# Mutations in a nanobody modelled against septicolysin

The starting design is a nanobody (VHH) of 124 residues, modelled against a helical surface of the bacterial protein septicolysin.

Target sequence: MKLAEALNLRADLNKRISQLRMRLLSNAKVQENDVPAEDPEDLITELNQCLIEFEEIIGRINTTNCKTFYNDMSITELLAKRDAMALKASILRDFLVSASEKIDRYSNKEIRILSTVDVRKFQIEVDKISKELRQLDTKLQELNWTTELL

Starting design: QVQLQESGGGLVQAGGSLRLSCTVSGRTSDNYALGWFRQAAGKGREFVAAMRWVSEATYHTDSVKGRFTISKDSAKNTMYLQMNSLKPEDTAVYYCAHVELDGQQFGFGDFENWGQGTQVTVSS

Here is the predicted structure of the unmutated complex.
């Protein structure tokens, strides 16, 4: 199966486990001389089977991520790079916006508020990071569809 | 909690165009993707297109490549789906959804926080 298919199976198992949690809670108590709509023992049996499958698929995804390489980096390392670059790009964009804003001049003493950086040169650096991140995001999604689950 | 609001649906003739909007509120991080999904009457929900918010990397299902384009307006926290050359088979309720990224891949099944949906109807 492809890595992308394994990710979808993981998502399906999460939904089934969440539904089983709610069904168990709904059948935890009954009125005297009544029975629950669903047998909690049967629900627990189904839950245990889902959790076995969930443990297995997560383990195989993580193993695949550690043993699949692109440009001498594992998928695990590429995901870490993606998230670090995304955070950097977000922070630097916020900083650039703040440094570029028209100054709300407030001063009875006529003190000017100035940008601390060369905004034009810094924008070029932010754009470079954003392009690199876009290429990495695109490649990671391609790897999901081209990588066989180990 | 992330909240999504779709708008821009309507009735259009085949070959026409529509632009859908998805406005995001309540987010705590920029490291996410937004996706467009659709559900035709009597069918399951299917993936249409997605965009990584920070990088603007885009992903499209094959049936809409070249016809549909994702874009954003960061100042309005809004993603757009421009739908051109519409076909009757594009008739569906269109949903916007969100996935947070945290050290993991996302699959199209990982999207959550669905909006209420907007109806698109393409007449022949």
């Amino acid at each position: 199966m492809k890595l992308a298919e394994a990710l979808n199976l993981r998502a399906d198992l999460n939904k089934r486990i969440s539904q089983l949690r709610m069904r168990l809670l709904s059948n935890a108590k009954v009125q005297e001389n009544d029975v629950p709509a669903e047998d909690p023992e049967d629900l627990i049996t189904e839950l245990n089977q889902c959790l076995i499958e969930f443990e297995e698929i997560i383990g195989r995804i993580n193993t695949t991520n550690c043993k699949t390489f692109y440009n001498d980096m594992s998928i695990t390392e590429l995901l870490a790079k993606r998230d670090a670059m995304a955070l950097k790009a977000s922070i630097l964009r916020d900083f650039l916006v703040s440094a570029s804003e028209k100054i709300d001049r407030y001063s009875n003493k006529e003190i000017r508020i100035l940008s601390t950086v060369d905004v034009r040169k810094f924008q070029i650096e932010v754009d470079k990071i954003s392009k690199e991140l876009r290429q990495l995001d695109t490649k990671l999604q391609e790897l999901n569809w081209t990588t066989e689950l180990l | 909690q992330v909240q999504l609001q779709e708008s821009g649906g309507g009735l259009v003739q085949a070959g026409g165009s529509l632009r859908l909007s998805c406005t995001v509120s309540g987010r705590t991080s920029d490291n996410y993707a937004l996706g467009w999904f659709r559900q035709a009457a009597g069918k399951g929900r299917e993936f249409v297109a997605a965009m990584r918010w920070v990088s603007e990397a885009t992903y499209h299902t094959d049936s809409v490549k070249g016809r549909f384009t994702i874009s954003k307006d960061s100042a309005k926290n809004t993603m757009y789906l421009q739908m051109n050359s519409l076909k009757p088979e594009d008739t569906a309720v269109y949903y916007c959804a969100h996935v947070e990224l945290d050290g993991q891949q996302f699959g199209f099944g990982d999207f959550e926080n669905w909006g209420q949906g907007t109806q698109v109807t393409v007449s022949s």

Numbering runs sequentially along each chain and follows no antibody scheme. The binder's CDR1 hydrogen-bonds to target Asp83 and Ser90, while CDR2 lies along target Leu133, Arg134, Asp137 and Gln141. CDR3 spans several helices, reaching target Leu7, Arg10, Asn65, Leu79 and Arg82.

All structures and binding outcomes here come from a prediction model, and none is measured. Each round mutates the incumbent, the best design so far, and is judged against it.

## Round 1: leucine in place of Arg52, phenylalanine in place of Val54

In the binder's CDR2, Arg52 forms a salt bridge with target Asp137 but lies near the like-charged target Arg82, and Val54 rests against target Leu133. The double mutation is predicted to be deleterious and is dropped.

Leu52 still touches target Asp137, without the charge pairing, and Phe54 meets target Ala89 and Arg93 instead of Leu133. Binder Gly109 gains a backbone hydrogen bond to target Lys15. Either the lost salt bridge or the bulky ring could be responsible.

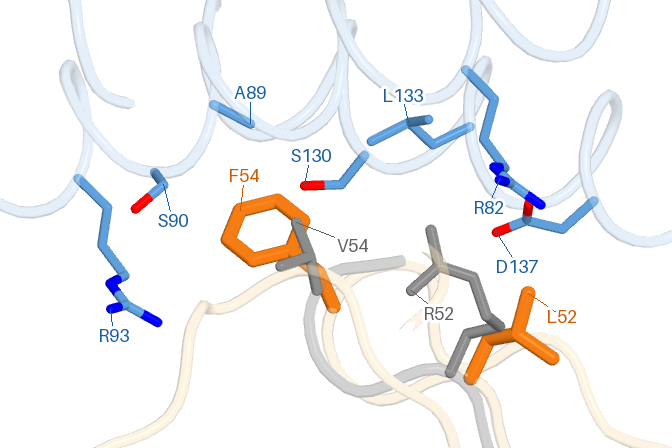
Leucine in place of Arg52 and phenylalanine in place of Val54 near target Arg93, Leu133 and Asp137, with old side chains gray, new ones orange and target residues blue. Only one of the repeated predictions is pictured each time, with dashes for its possible hydrogen bonds; the description keeps to bonds found in a majority of the models.

## Round 2: histidine in place of Tyr59, isoleucine in place of Gly103

Binder Tyr59, in CDR2, hydrogen-bonds to the backbone of target Asp137 and leans on target Gln141. The backbone of Gly103, in CDR3, bonds to target Asp83. This variant is much less likely to bind, by the model, and is discarded.

It has no reliable placement on the target. A branched side chain may not fit where glycine lets the loop approach closely, though the histidine could also contribute.

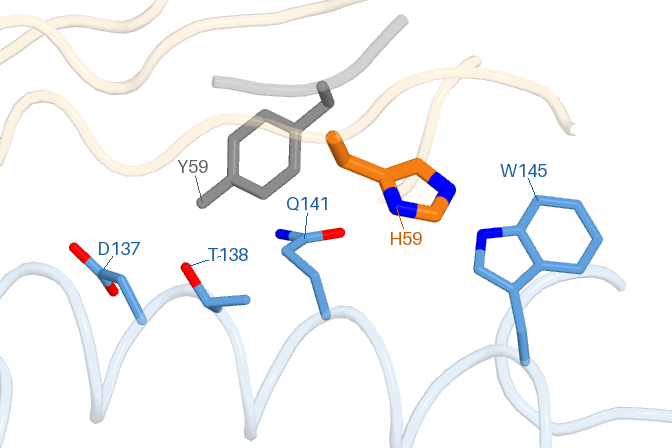
Histidine in place of Tyr59, with target Asp137, Thr138, Gln141 and Trp145.

## Round 3: isoleucine in place of Leu101

Binder Leu101, in CDR3, sits against target Arg82. The mutation is computed to be favorable, and Ile101 is carried forward.

The isoleucine only grazes target Arg82 and Asp83. Binder Gly109 gains the backbone bond to target Lys15, while binder Gln105 loses its packing against target Asn144. These contacts do not clearly explain the gain, which might come from a change in loop shape.

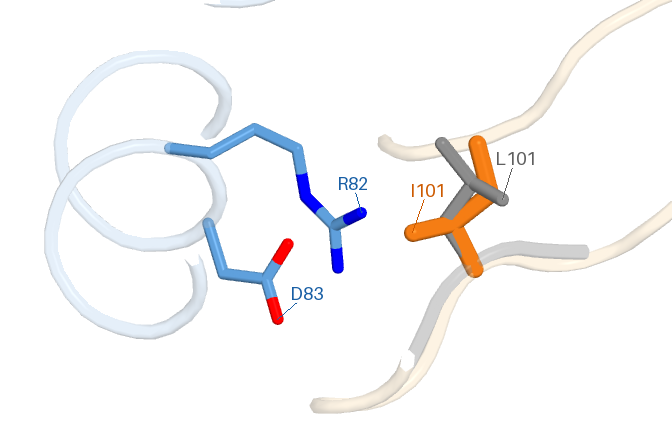
Isoleucine in place of Leu101, beside target Arg82 and Asp83.

## Round 4: tyrosine in place of Asp30, threonine in place of Gln104

Binder Asp30, in CDR1, touches and hydrogen-bonds to target Ser90. Gln104, in CDR3, bonds to target Arg10 and, through its backbone, to target Arg82. The pair comes out behind in the prediction, so the incumbent stays.

Tyr30 reaches target Ala86, Leu87 and the backbone of Asp83, and Thr104 keeps only the bond to Arg82. Binder Asn31 loses its bond to target Asp83. These losses may outweigh the new contacts, including a bond from binder Gln105 to target Asn144, but neither mutation is isolated.

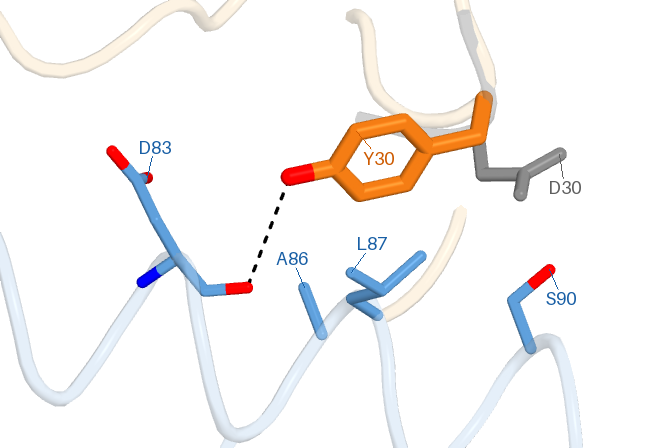
Tyrosine in place of Asp30, with target Asp83, Ala86, Leu87 and Ser90.

## Round 5: aspartate in place of Gly107

Gly107, in the binder's CDR3, just brushes target Leu7 and Asn8. Aspartate here is predicted to be strongly deleterious and is not kept.

The model cannot settle on a complex. The loop may need glycine's flexibility, or may have no room for a charged group beside the target's leucine.

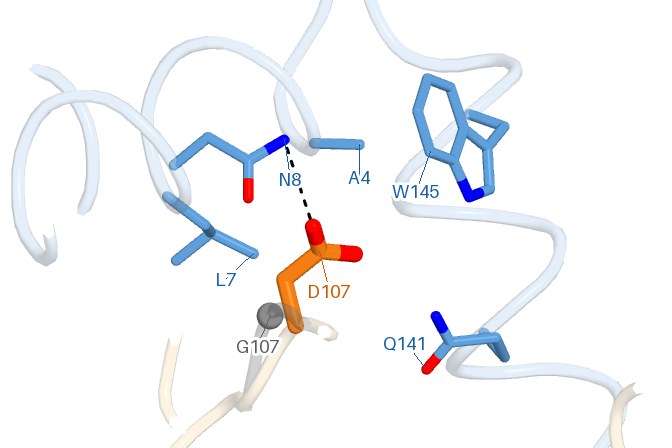
Aspartate in place of Gly107, near target Leu7, Asn8 and Gln141.

## Round 6: glutamine in place of Tyr59

In the incumbent, binder Tyr59 lies against target Gln141. The mutation is predicted to be about neutral, and tyrosine remains.

Gln59 preserves that contact, suggesting that an aromatic ring is dispensable. Nearby hydrogen bonds shift without evident net benefit: binder Arg52 gains one to target Gln141, for example, while binder Gln104 loses one to target Arg10.

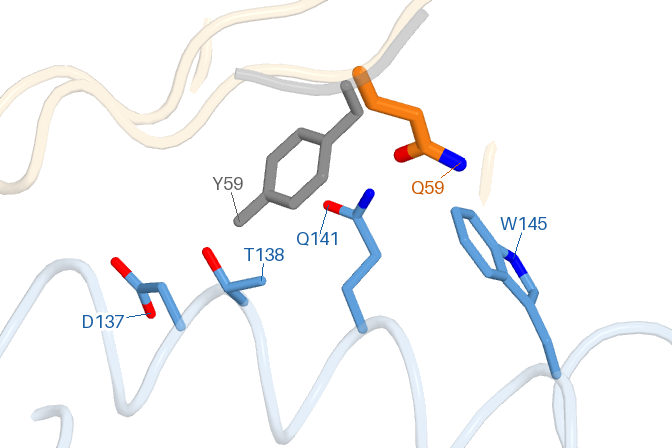
Glutamine in place of Tyr59, with target Asp137, Gln141 and Trp145.

## Round 7: asparagine in place of Asp110

Binder Asp110, in CDR3, makes a salt bridge with target Arg10. Its replacement is computed to be highly unfavorable and is set aside.

No dependable binding geometry emerges. Asparagine is nearly the same size as aspartate but uncharged, so the negative charge is probably what matters.

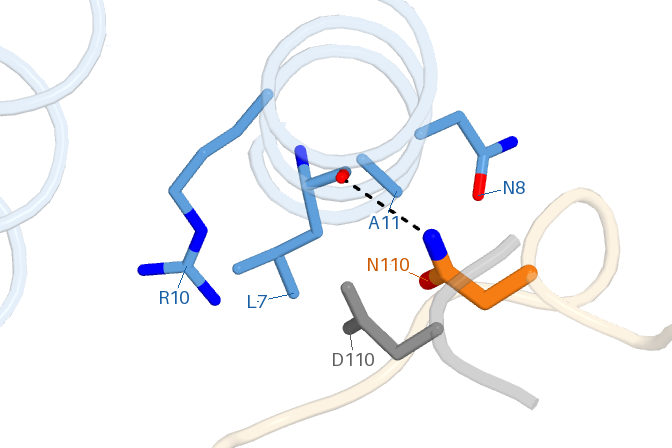
Asparagine in place of Asp110, near target Leu7, Asn8 and Arg10.

## Round 8: aspartate in place of Ser55

Binder Ser55, in CDR2, nestles against target Leu133 and Arg134, with a backbone hydrogen bond to Arg134 and another bond to target Asp137. The variant falls far behind in the prediction, and serine stays.

Its position on the target is uncertain. Serine's small hydroxyl can donate a hydrogen bond to Asp137, whereas a larger carboxylate would likely crowd and repel it.

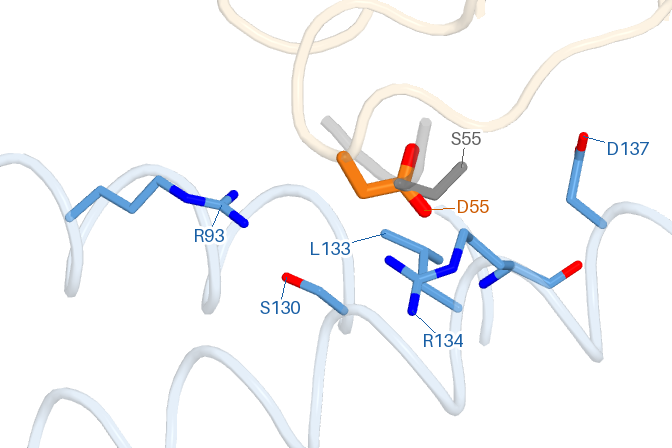
Aspartate in place of Ser55, with target Leu133, Arg134 and Asp137.

## Round 9: methionine in place of Phe108

Phe108, in the binder's CDR3, makes only glancing contact with target Asn8 and Gln141. The model rates the variant about as likely to bind as the incumbent, which is retained.

Met108 touches the same residues just as lightly, so this side chain appears to contribute little directly.

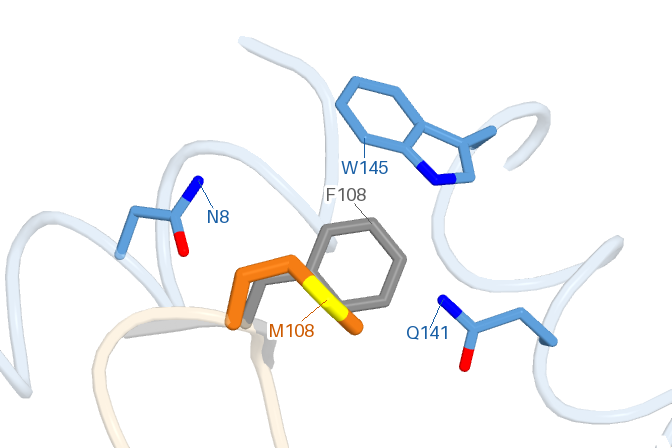
Methionine in place of Phe108, near target Asn8, Gln141 and Trp145.

## Round 10: lysine in place of Gln105

Binder Gln105, in CDR3, fits against target Leu7 and Leu79 and hydrogen-bonds to target Asn65, while its backbone bonds to target Arg10. Lysine is predicted to be severely deleterious and is rejected.

The model finds no convincing arrangement. A neutral amide can both donate and accept hydrogen bonds, whereas lysine would probably bury a positive charge among leucines and near arginines.

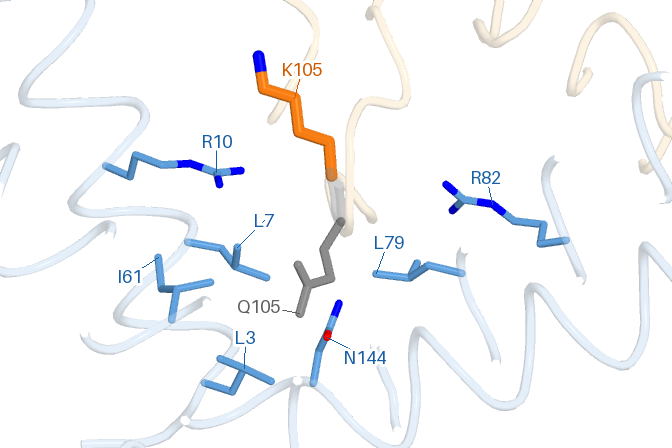
Lysine in place of Gln105, among target Leu3, Leu7, Arg10 and Leu79.

## Round 11: phenylalanine in place of Val54

Binder Val54 now contacts target Ala86 and Leu133, and its backbone bonds to target Arg93. With this mutation alone, the design is far less likely to bind, by the model, so valine is retained.

The complex is poorly defined, perhaps because the ring is too large for the space between helices. This suggests that Phe54 also contributed to the setback in round 1, although it could be placed in that different background.

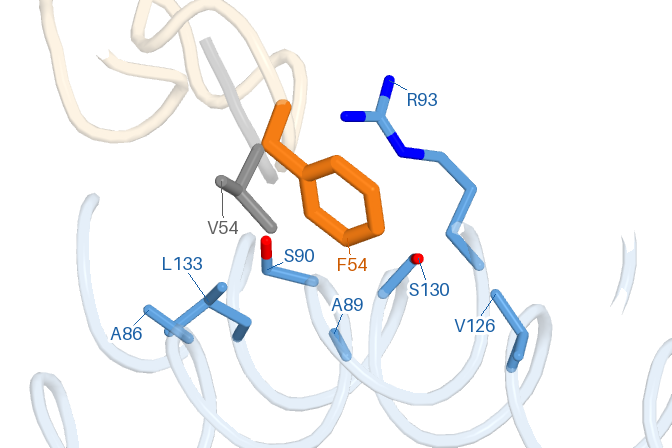
Phenylalanine in place of Val54, with target Ala86, Ala89, Arg93 and Leu133.

## Round 12: lysine in place of Ser55, leucine in place of Ala57

In CDR2, binder Ser55 bonds to target Arg134 and Asp137, and Ala57 rests on Arg134. The combination is computed to be very unfavorable and goes no further.

No trustworthy complex results. Both replacements add bulk where the loop lies close to the helix, and lysine brings a positive charge near Arg134, but their effects cannot be separated.

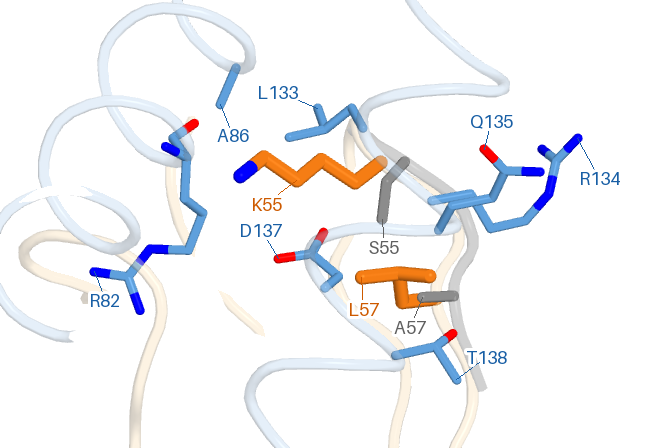
Lysine in place of Ser55 and leucine in place of Ala57, laid onto the incumbent's pose near target Leu133, Arg134 and Asp137.

## Round 13: isoleucine in place of Val54

Binder Val54 lies between target Ala86 and Leu133, with its backbone bonded to target Arg93. Isoleucine comes out ahead in the prediction and joins Ile101 in the incumbent.

Ile54 keeps the backbone bond and the Ala86 contact, and exchanges Leu133 for packing against target Ala89, Ser90 and Arg93. One extra carbon on a similarly branched side chain seems to fill space that phenylalanine overfills.

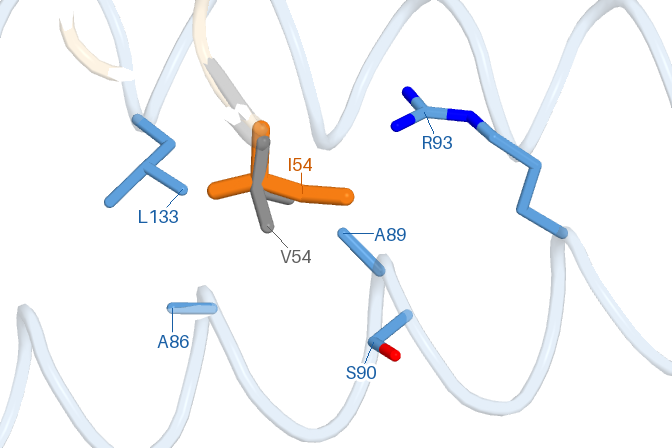
Isoleucine in place of Val54, with target Ala86, Ala89, Ser90, Arg93 and Leu133.

## Round 14: aspartate in place of Ser55

Now next to Ile54, binder Ser55 still contacts target Leu133, Arg134 and Asp137. The mutation is again predicted to be strongly deleterious, and the incumbent is unchanged.

As in round 8, the model cannot place the binder with assurance. The neighboring isoleucine apparently does not relieve the likely conflict with Asp137.

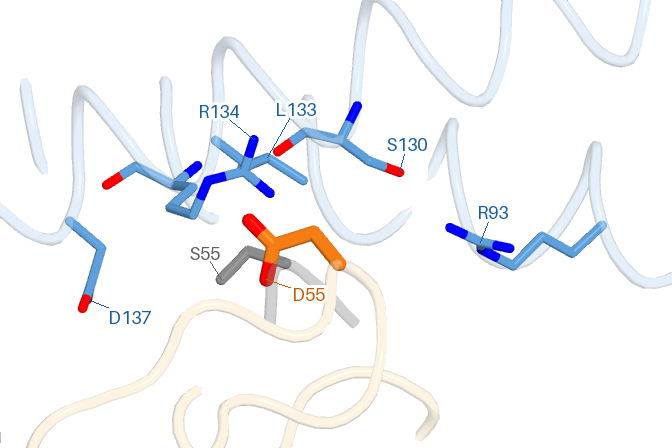
Aspartate in place of Ser55, near target Arg93, Leu133, Arg134 and Asp137.

## Round 15: valine in place of Arg52, phenylalanine in place of Gln104

Binder Arg52 pairs with target Asp137 while lying close to target Arg82. Binder Gln104 hydrogen-bonds to target Arg10 and, by its backbone, to Arg82. The double mutant is more likely to bind, by the model, and becomes the incumbent.

Val52 touches Asp137, giving up both the salt bridge and the like-charge proximity. Phe104 trades the hydrogen bonds for packing against Arg10, a suitable partner for an aromatic ring. Binder Gln105 gains a bond to target Asn144, and Ile54 regains target Leu133, while binder Asp30 and Ile54 stop packing against target Ser90. Reduced repulsion and the ring contact may both help, but neither mutation is tested alone.

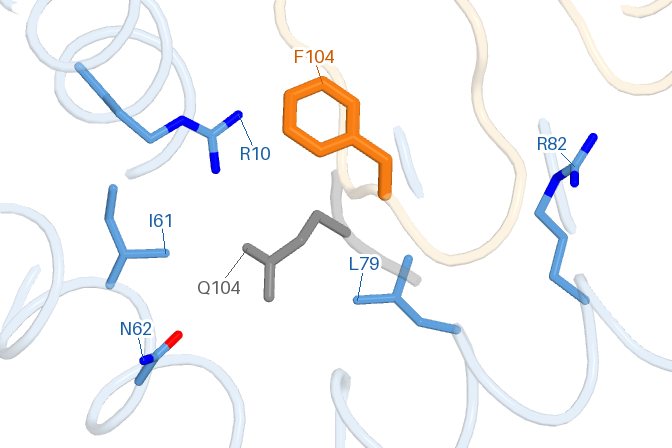
Phenylalanine in place of Gln104, with target Arg10, Ile61, Leu79 and Arg82.

## Round 16: glutamate in place of Ser55, methionine in place of Gln105

Binder Ser55 bonds to target Arg134 and Asp137. Binder Gln105 lies against target Leu7 and Leu79 and bonds to target Arg10, Asn65 and Asn144. The variant comes out far behind in the prediction and is not adopted.

Its binding mode is unresolved. Glutamate again puts an acid near Asp137, and methionine lacks the amide that suits the target's asparagines, so either could be responsible.

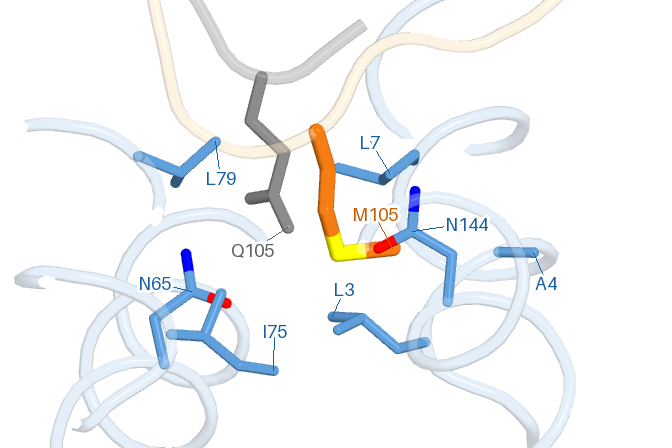
Methionine in place of Gln105, laid onto the incumbent's pose among target Leu7, Asn65, Leu79 and Asn144.

## The final design and what the target favors

The best design overall comes from round 15 and carries Val52, Ile54, Ile101 and Phe104. It is predicted to be far more likely to bind than the starting design, with a confidently modelled interface.

Final design: QVQLQESGGGLVQAGGSLRLSCTVSGRTSDNYALGWFRQAAGKGREFVAAMVWISEATYHTDSVKGRFTISKDSAKNTMYLQMNSLKPEDTAVYYCAHVEIDGFQFGFGDFENWGQGTQVTVSS

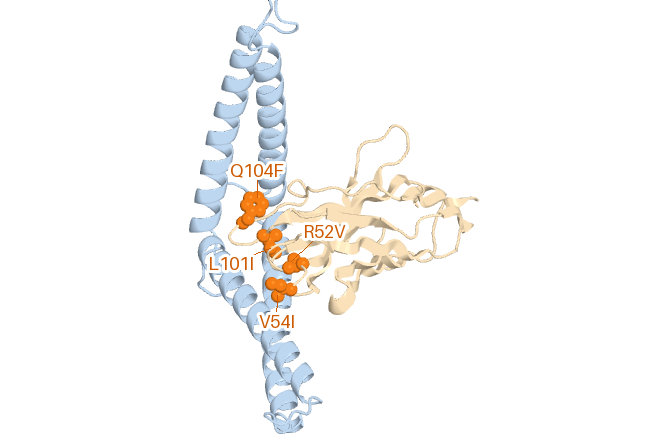
The final complex, with the target pale blue, the binder pale orange and side chains that differ from the start as orange spheres.

In the binder's CDR3, the predictions favor a negative charge at position 110 opposite target Arg10, and a neutral amide at 105 among target Leu7, Leu79, Asn65 and Asn144. They also favor isoleucine at 101 and glycine at 107 and, less certainly, glycine at 103.

In CDR2, they favor a small serine at 55 beside target Arg134 and Asp137, and a medium-sized branched hydrophobe at 54 near target Ala86 and Leu133. Valine at 52 and phenylalanine at 104 are supported only together, and suggest that a salt bridge to target Asp137 is dispensable. Glutamine at 59 and methionine at 108 make little computed difference.

The predictions argue against phenylalanine at binder position 54, charged or larger side chains at 55, lysine at 105, aspartate at 107 and loss of the charge at 110.